Substitutions in a minibinder against the CHD2 chromo domain

The target is the chromo domain of human chromodomain-helicase-DNA-binding protein 2.

Target sequence: QIVERVIAVKTSKSTLGQTDFPAHSRKPAPSNEPEYLCKWMGLPYSECSWEDEALIGKKFQNCIDSFHSRNNSKTIPTR

Starting binder: PSLRVRRRARKYLKEAMRMIRNGVSPVKIFHELVPKMSLDEMMYLLRIAKRVYKNSKKLSKKDRENLKVFILMLNDYISDLQ

Predicted complex (target, then binder):
């Protein structure tokens, strides 16, 4: 399972909306890590899947970096 | 594009937006709809979907994000075909 290309990201932290955590709670915060939609080498687009940054970043940080270079994460493609 | 292509692409957009509002994931929407389309229909759908994304003030934040993912998938697919 080799990532061919990252094609989308799920946003959660790009807005500065506040998440209220109860002051008296020490439970772990929900994950802030983005998920990336991966196109897999040799698999059709129907097999694209959302993957945690922590998992794919170990081997495929280059694909994540390329995605951000292409998209600026703030816009949709204009061409 | 021909009138038929434009009519069909608009129909697919309406269907995609209905699925988005019903909570269907963009990956599943792509899988259900895109195999039925010609390249010309896909290209026009991409154009009008981008217009909706840019201009719509009525979509919830969640629905807007899901539309963005669908647009990105469609754009990537069309680019890969060419």
């Amino acid at each position: 399972q080799i990532v061919e290309r990252v094609i989308a990201v799920k946003t959660s932290k790009s807005t500065l909306g506040q998440t209220d955590f109860p002051a008296h709670s020490r439970k772990p915060a929900p994950s802030n890590e983005p998920e990336y939609l991966c196109k897999w080498m040799g698999l059709p687009y129907s097999e694209c899947s959302w993957e945690d940054e922590a998992l794919i970043g170990k081997k495929f940080q280059n694909c994540i970096d390329s995605f951000h270079s292409r998209n600026n994460s703030k816009t949709i493609p204009t061409r | 594009p021909s009138l038929r292509v434009r009519r069909r692409a608009r129909k697919y957009l309406k269907e995609a937006m209905r699925m988005i509002r019903n909570g269907v994931s963009p990956v599943k929407i792509f899988h259900e709809l895109v195999p039925k389309m010609s390249l010309d229909e896909m290209m026009y759908l991409l154009r009008i979907a981008k217009r909706v994304y840019k201009n719509s003030k009525k979509l919830s934040k969640k629905d807007r994000e899901n539309l963005k993912v669908f647009i990105l998938m469609l754009n990537d697919y069309i680019s890969d075909l060419q």

All structures and changes in binding here are computed, not measured.

Trial 1. The binder's Phe30 touches target Tyr45, its Leu72 touches target Ala8 and Pro77, and its Asp76 bonds to target Arg5 and Tyr45. How would you describe the impact of leucine in place of Phe30, methionine in place of Leu72 and threonine in place of Asp76?

Prediction: Strongly negative, most likely. No reliable bound arrangement emerges, and no single substitution can be blamed.

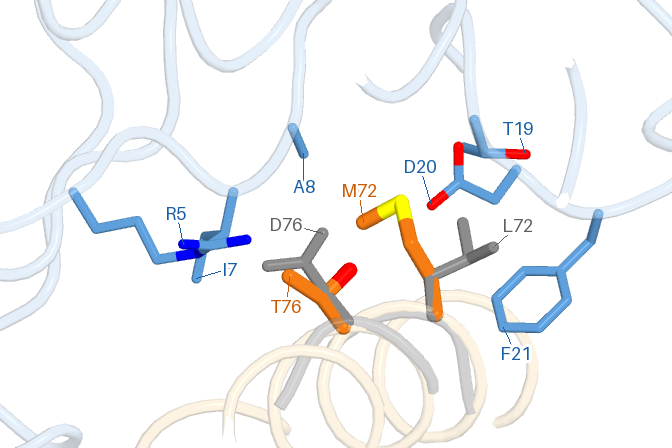
Thr76 and Met72 near target Arg5, Ile7 and Ala8, with the old binder overlaid on the new pose (old side chains gray, new orange, target blue). These views use one predicted model apiece and draw its polar contacts as dashes; the description keeps to bonds found in a majority of the models.

Trial 2. Binder Val27, in helix 2, rests against target Leu37. With isoleucine in its place, does the binder attach better?

Prediction: Yes, it is expected to. Ile27 also meets target Leu37, perhaps filling the hydrophobic space more fully. This becomes the working design.

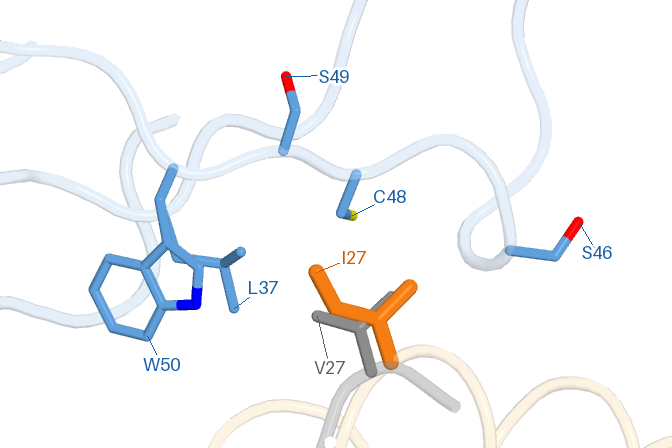
Isoleucine in place of Val27, near target Leu37, Ser46 and Trp50.

Trial 3. Binder Tyr53 touches target Ile76, while binder Asp76 and Asp80 form salt bridges with target Arg5. Assume histidine in place of Tyr53 and serine in place of both aspartates. Is binding predicted to drop?

Prediction: Yes, sharply, with no dependable placement on the target. Removing both negative partners of the arginine may contribute.

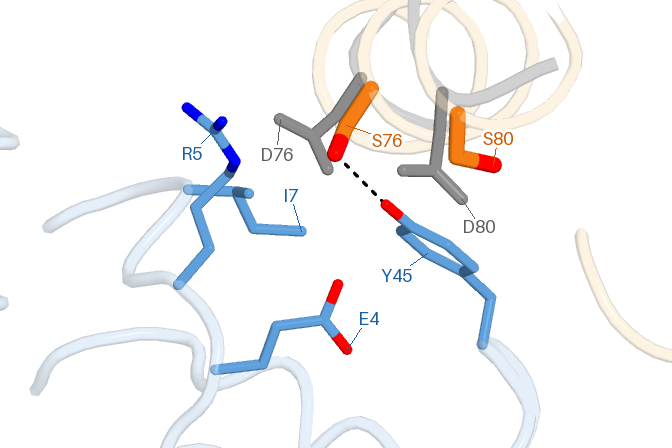
Serines in place of Asp76 and Asp80, near target Arg5 and Tyr45.

Trial 4. Binder Tyr77, in helix 4, lies against target Tyr45. Is tryptophan in its place worth it?

Prediction: Probably not; binding is predicted to fall steeply. Trp77 keeps the contact, but binder Asp76 loses its backbone hydrogen bond to that tyrosine, suggesting that the larger ring disturbs its neighbor.

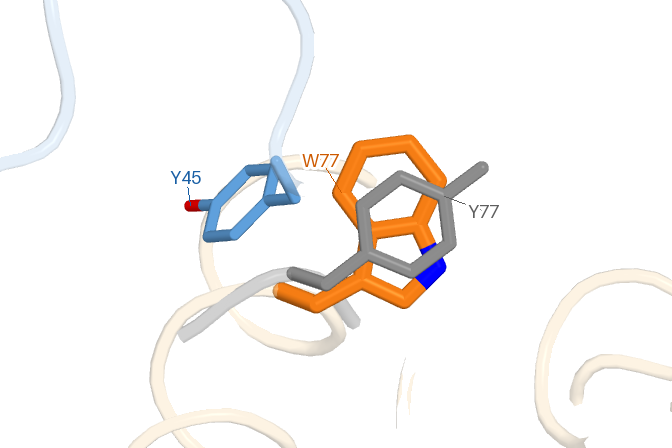
Tryptophan in place of Tyr77, beside target Tyr45.

Trial 5. Binder Asp76, in helix 4, pairs with target Arg5, touches target Ile7 and hydrogen-bonds to target Tyr45. What is the impact of serine in its place?

Prediction: Slightly positive, most likely, and it is carried forward. Ser76 trades the salt bridge for a hydrogen bond and keeps the other contacts. Its smaller size may let binder Asp80 approach target Tyr45, where it gains packing and a hydrogen bond.

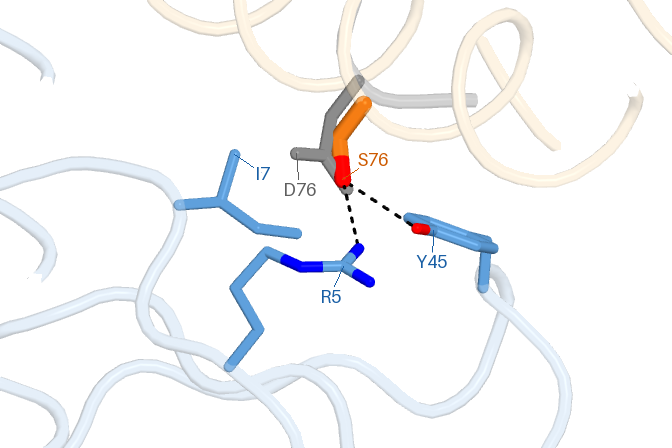
Serine in place of Asp76, with target Arg5, Ile7 and Tyr45.

Trial 6. Binder Ser25, in a loop, has no steady partner; binder His31 touches target Ser46; binder Asp80 bonds to target Arg5 and Tyr45. Does the binder attach better with aspartate in place of Ser25, tryptophan in place of His31 and glutamate in place of Asp80?

Prediction: No, modelled binding is far weaker, with no trustworthy pose. Tryptophan's bulk or glutamate's extra length may fit poorly, but neither is tested alone.

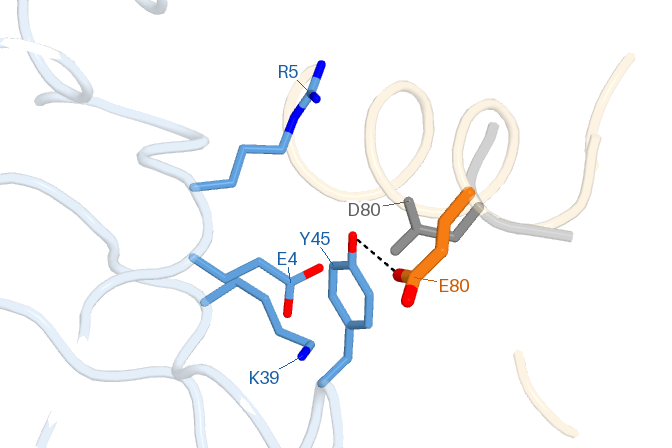
Glutamate in place of Asp80, near target Glu4, Arg5 and Tyr45.

Trial 7. Binder Leu59 sits in a loop without lasting target contact. Assume isoleucine in its place. Is binding predicted to drop?

Prediction: No, it should stay level, plausibly because Ile59 does not engage the target either. The working design keeps leucine.

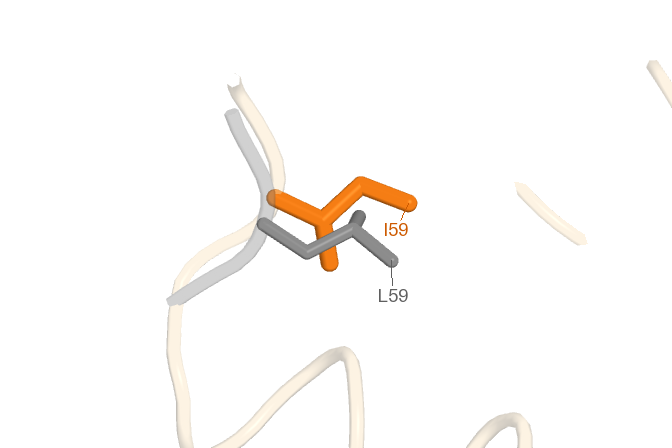
Isoleucine in place of Leu59, with no target residue close enough to draw.

Trial 8. Binder Val69, in helix 4, leans on target Trp50. Is phenylalanine in its place worthwhile?

Prediction: Not for binding; no change is expected, and valine stays. The ring additionally reaches target Ala8 and Lys10, so broader contact need not bring a gain.

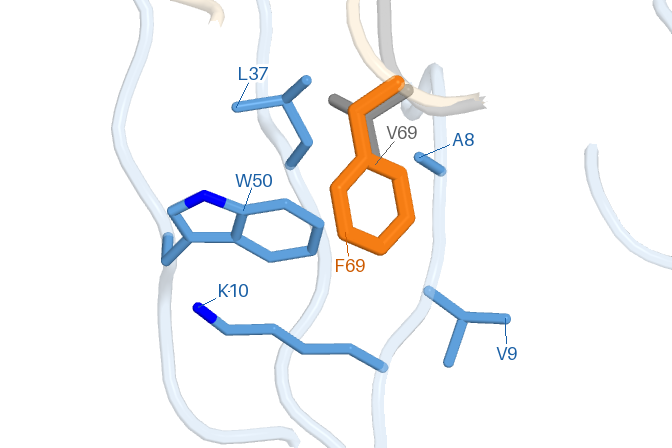
Phenylalanine in place of Val69, near target Ala8, Lys10 and Trp50.

Trial 9. In helix 4, binder Lys68 touches target Ile76, binder Met73 touches target Leu37, and binder Asn75 has no steady partner. How would tyrosine in place of Lys68, valine in place of Met73 and phenylalanine in place of Asn75 affect binding?

Prediction: Very negatively, most likely. Tyr68 adds a hydrogen bond to the backbone of target Thr75, Val73 leaves target Leu37 for Ile7, and Phe75 finds no partner. Valine may be too short, though its effect is not isolated.

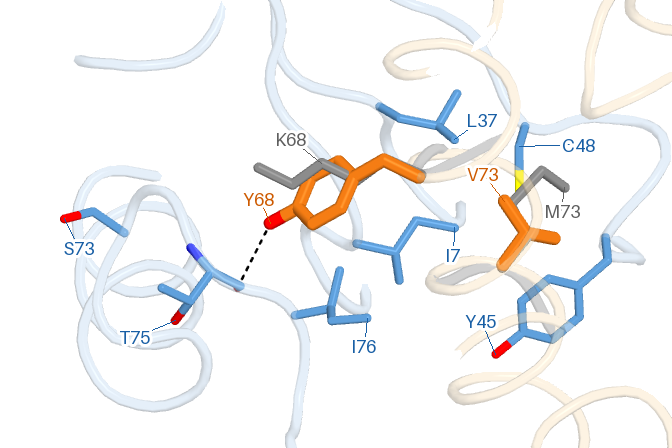
The new Val73 and Tyr68, with target Ile7, Leu37, Thr75 and Ile76.

Trial 10. Binder His31, in helix 2, contacts target Ser46. Could you say whether leucine in its place makes the binder attach better?

Prediction: No, computed binding is about as before, so histidine stays. Leu31 also reaches target Tyr45, but the pose shifts and binder Tyr53 and Ile71 leave target Ile76. Gains and losses may cancel.

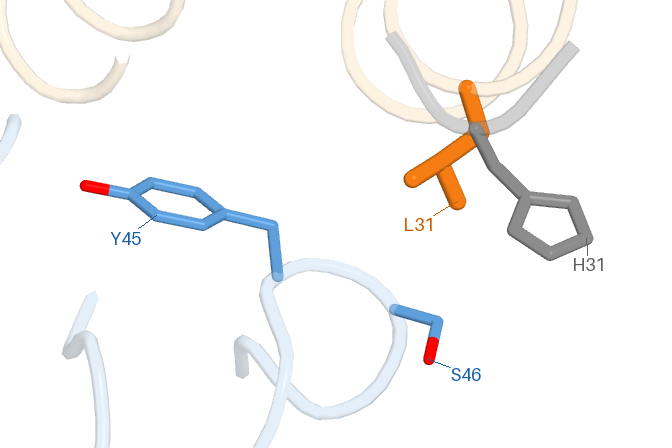
Leucine in place of His31, beside target Tyr45 and Ser46.

Trial 11. Assume isoleucine in place of binder Val69, which touches target Trp50. Is binding predicted to drop?

Prediction: No, it is predicted to hold steady. Ile69 meets the same tryptophan. Valine, which is retained, apparently supplies enough hydrophobic surface.

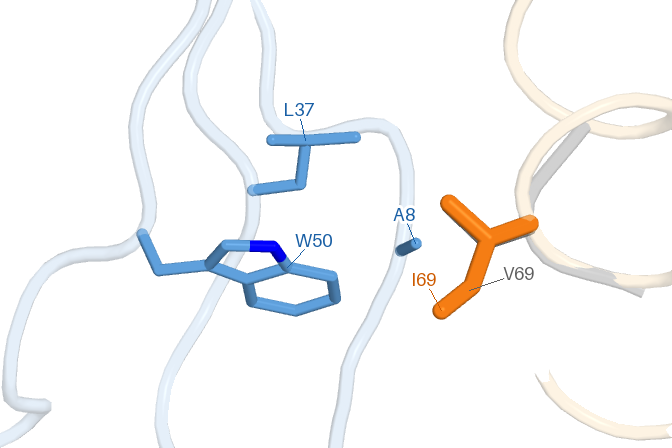
Isoleucine in place of Val69, near target Ala8, Leu37 and Trp50.

Trial 12. Binder Phe30 touches target Tyr45, while binder Pro35 (helix 2) and Asn75 (helix 4) lack steady contacts. Are leucine in place of Phe30, lysine in place of Pro35 and aspartate in place of Asn75 worth it?

Prediction: Probably, yes. A slight gain is predicted, and all three enter the working design. Leu30 still meets target Tyr45, binder Ile27 gains target Ser46, and the new charged residues have no steady partners. Replacing proline may stabilize the helix, but the credit cannot be divided.

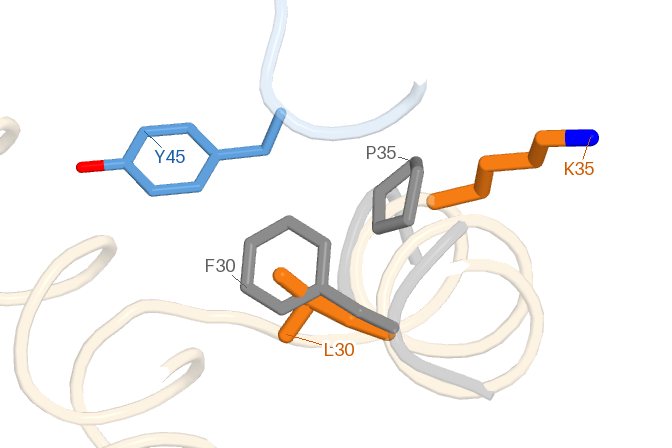
Leucine in place of Phe30 and lysine in place of Pro35, with target Tyr45.

Trial 13. Binder Tyr77 sits against target Tyr45. How would you describe the impact of alanine in its place?

Prediction: Slightly negative, most likely. Ala77 keeps the contact, presumably over less surface. Shrinking this side chain appears less costly than enlarging it to tryptophan.

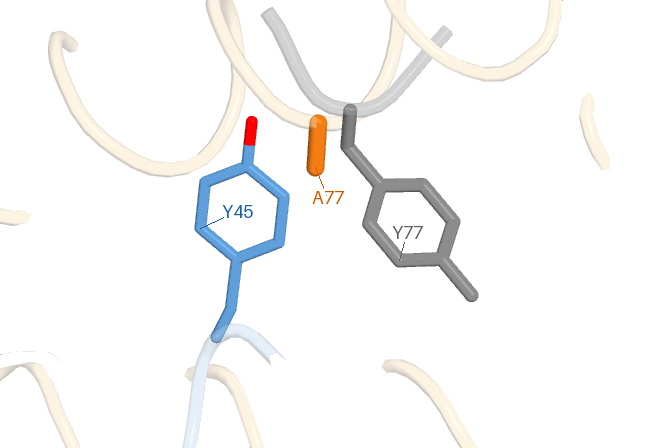
Alanine in place of Tyr77, beside target Tyr45.

Trial 14. Binder Lys50 touches target Ile76 and Pro77, binder Lys68 touches target Ile76, and binder Tyr77 touches target Tyr45. Does attachment improve with tryptophan in place of Lys50, methionine in place of Lys68 and valine in place of Tyr77?

Prediction: No, it is predicted to be much poorer, and no convincing complex forms. Altering two contact patches together may be responsible.

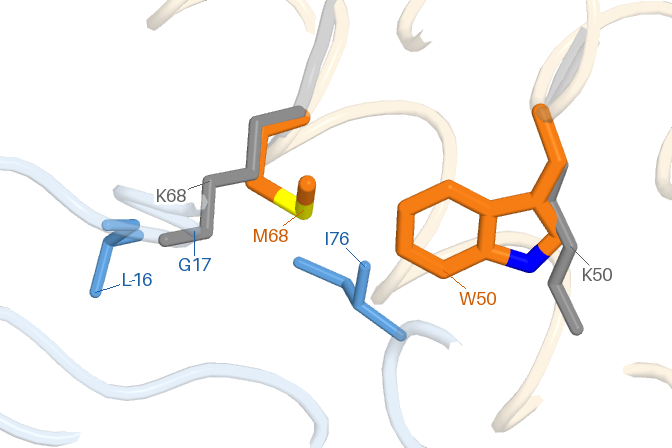
The new Met68 and Trp50 near target Leu16, Gly17 and Ile76, with the old binder overlaid on the new pose.

Trial 15. Binder Ser76 hydrogen-bonds to target Arg5 and Tyr45 and touches target Ile7. Assume tryptophan in its place. Is binding predicted to drop?

Prediction: Yes, greatly, and the binder's placement becomes uncertain. The large ring probably cannot fit this polar site or reproduce serine's hydrogen bonds.

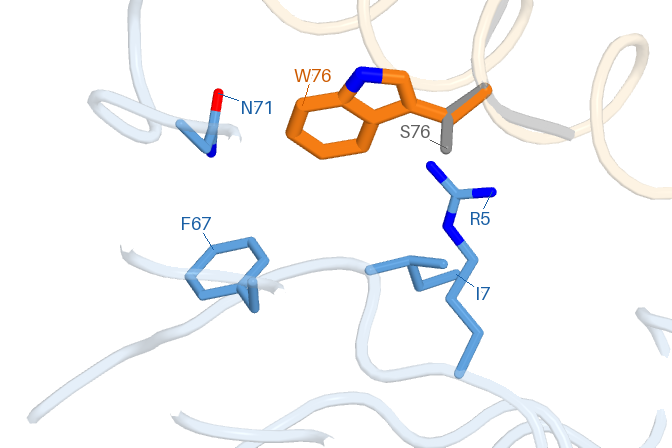
Tryptophan in place of Ser76 near target Arg5, Ile7 and Phe67, with the old binder overlaid on the new pose.

Trial 16. Binder Asp80, in helix 4, bonds to target Arg5 and Tyr45 and lies near the like charge of target Glu4. Is tyrosine in its place worth it?

Prediction: Probably not; binding is predicted to fall. Tyr80 touches target Tyr45 without the salt bridge or hydrogen bond, and binder Ser76 loses its bond to target Arg5. These losses seem to outweigh any relief from repulsion.

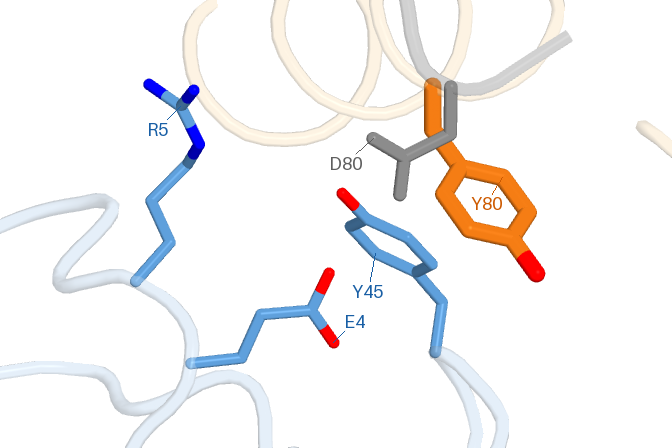
Tyrosine in place of Asp80, with target Glu4, Arg5 and Tyr45.

Trial 17. Binder Lys50 touches target Ile76 and Pro77, binder Lys61 lies near target Lys13, and binder Met73 touches target Leu37 and Cys48. What is the impact of glutamate in place of Lys50, serine in place of Lys61 and isoleucine in place of Met73?

Prediction: Negligible, most likely, and none is kept. Glu50 moves to target Thr78, Ser61 removes the like-charge pairing, and Ile73 meets target Ile7, Tyr45 and Cys48. The exchanges may balance out.

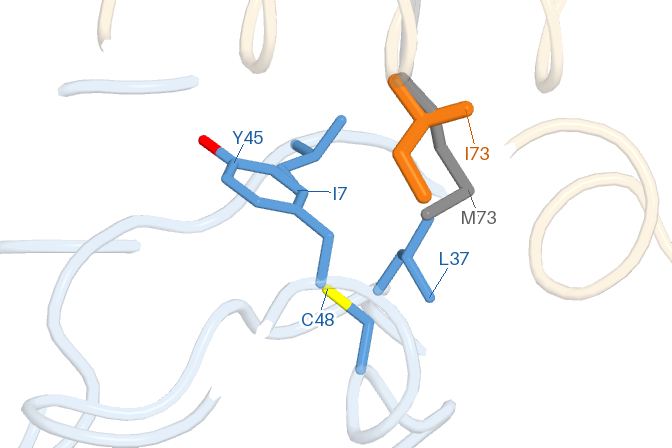
Isoleucine in place of Met73, among target Ile7, Leu37, Tyr45 and Cys48.

The best design comes from trial 12 and carries Ile27, Leu30, Lys35, Asp75 and Ser76. It is predicted to bind far better than the starting binder.

Final binder: PSLRVRRRARKYLKEAMRMIRNGVSPIKILHELVKKMSLDEMMYLLRIAKRVYKNSKKLSKKDRENLKVFILMLDSYISDLQ

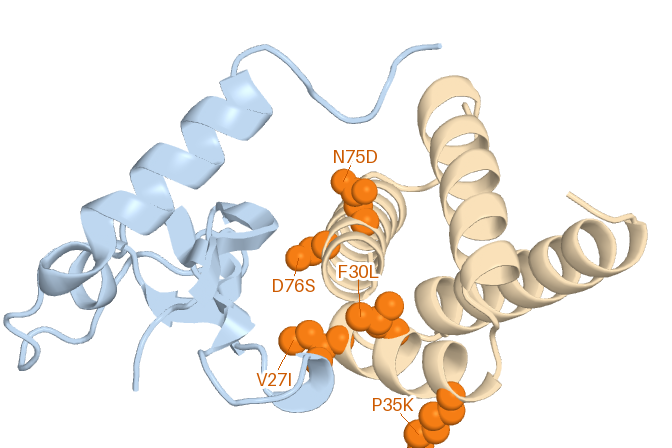
The final complex, target pale blue and binder pale orange, with substituted side chains as orange spheres.

What does this target want? The predictions favor a polar anchor on target Arg5 and Tyr45: a small hydrogen-bonding residue at binder position 76, with serine slightly ahead of aspartate, and aspartate at 80. Around it they favor hydrophobic packing, with binder Ile27 and Met73 on target Leu37 and binder Leu30 and Tyr77 on target Tyr45. Valine at binder position 69 suffices for target Trp50, while binder Lys50, Tyr53, Lys68 and Ile71 cover target Ile76.

The predictions argue against tryptophan at binder position 76 or 77, tyrosine at 80 and, mildly, alanine at 77. Extra contacts at binder positions 31 and 69 bring no expected gain.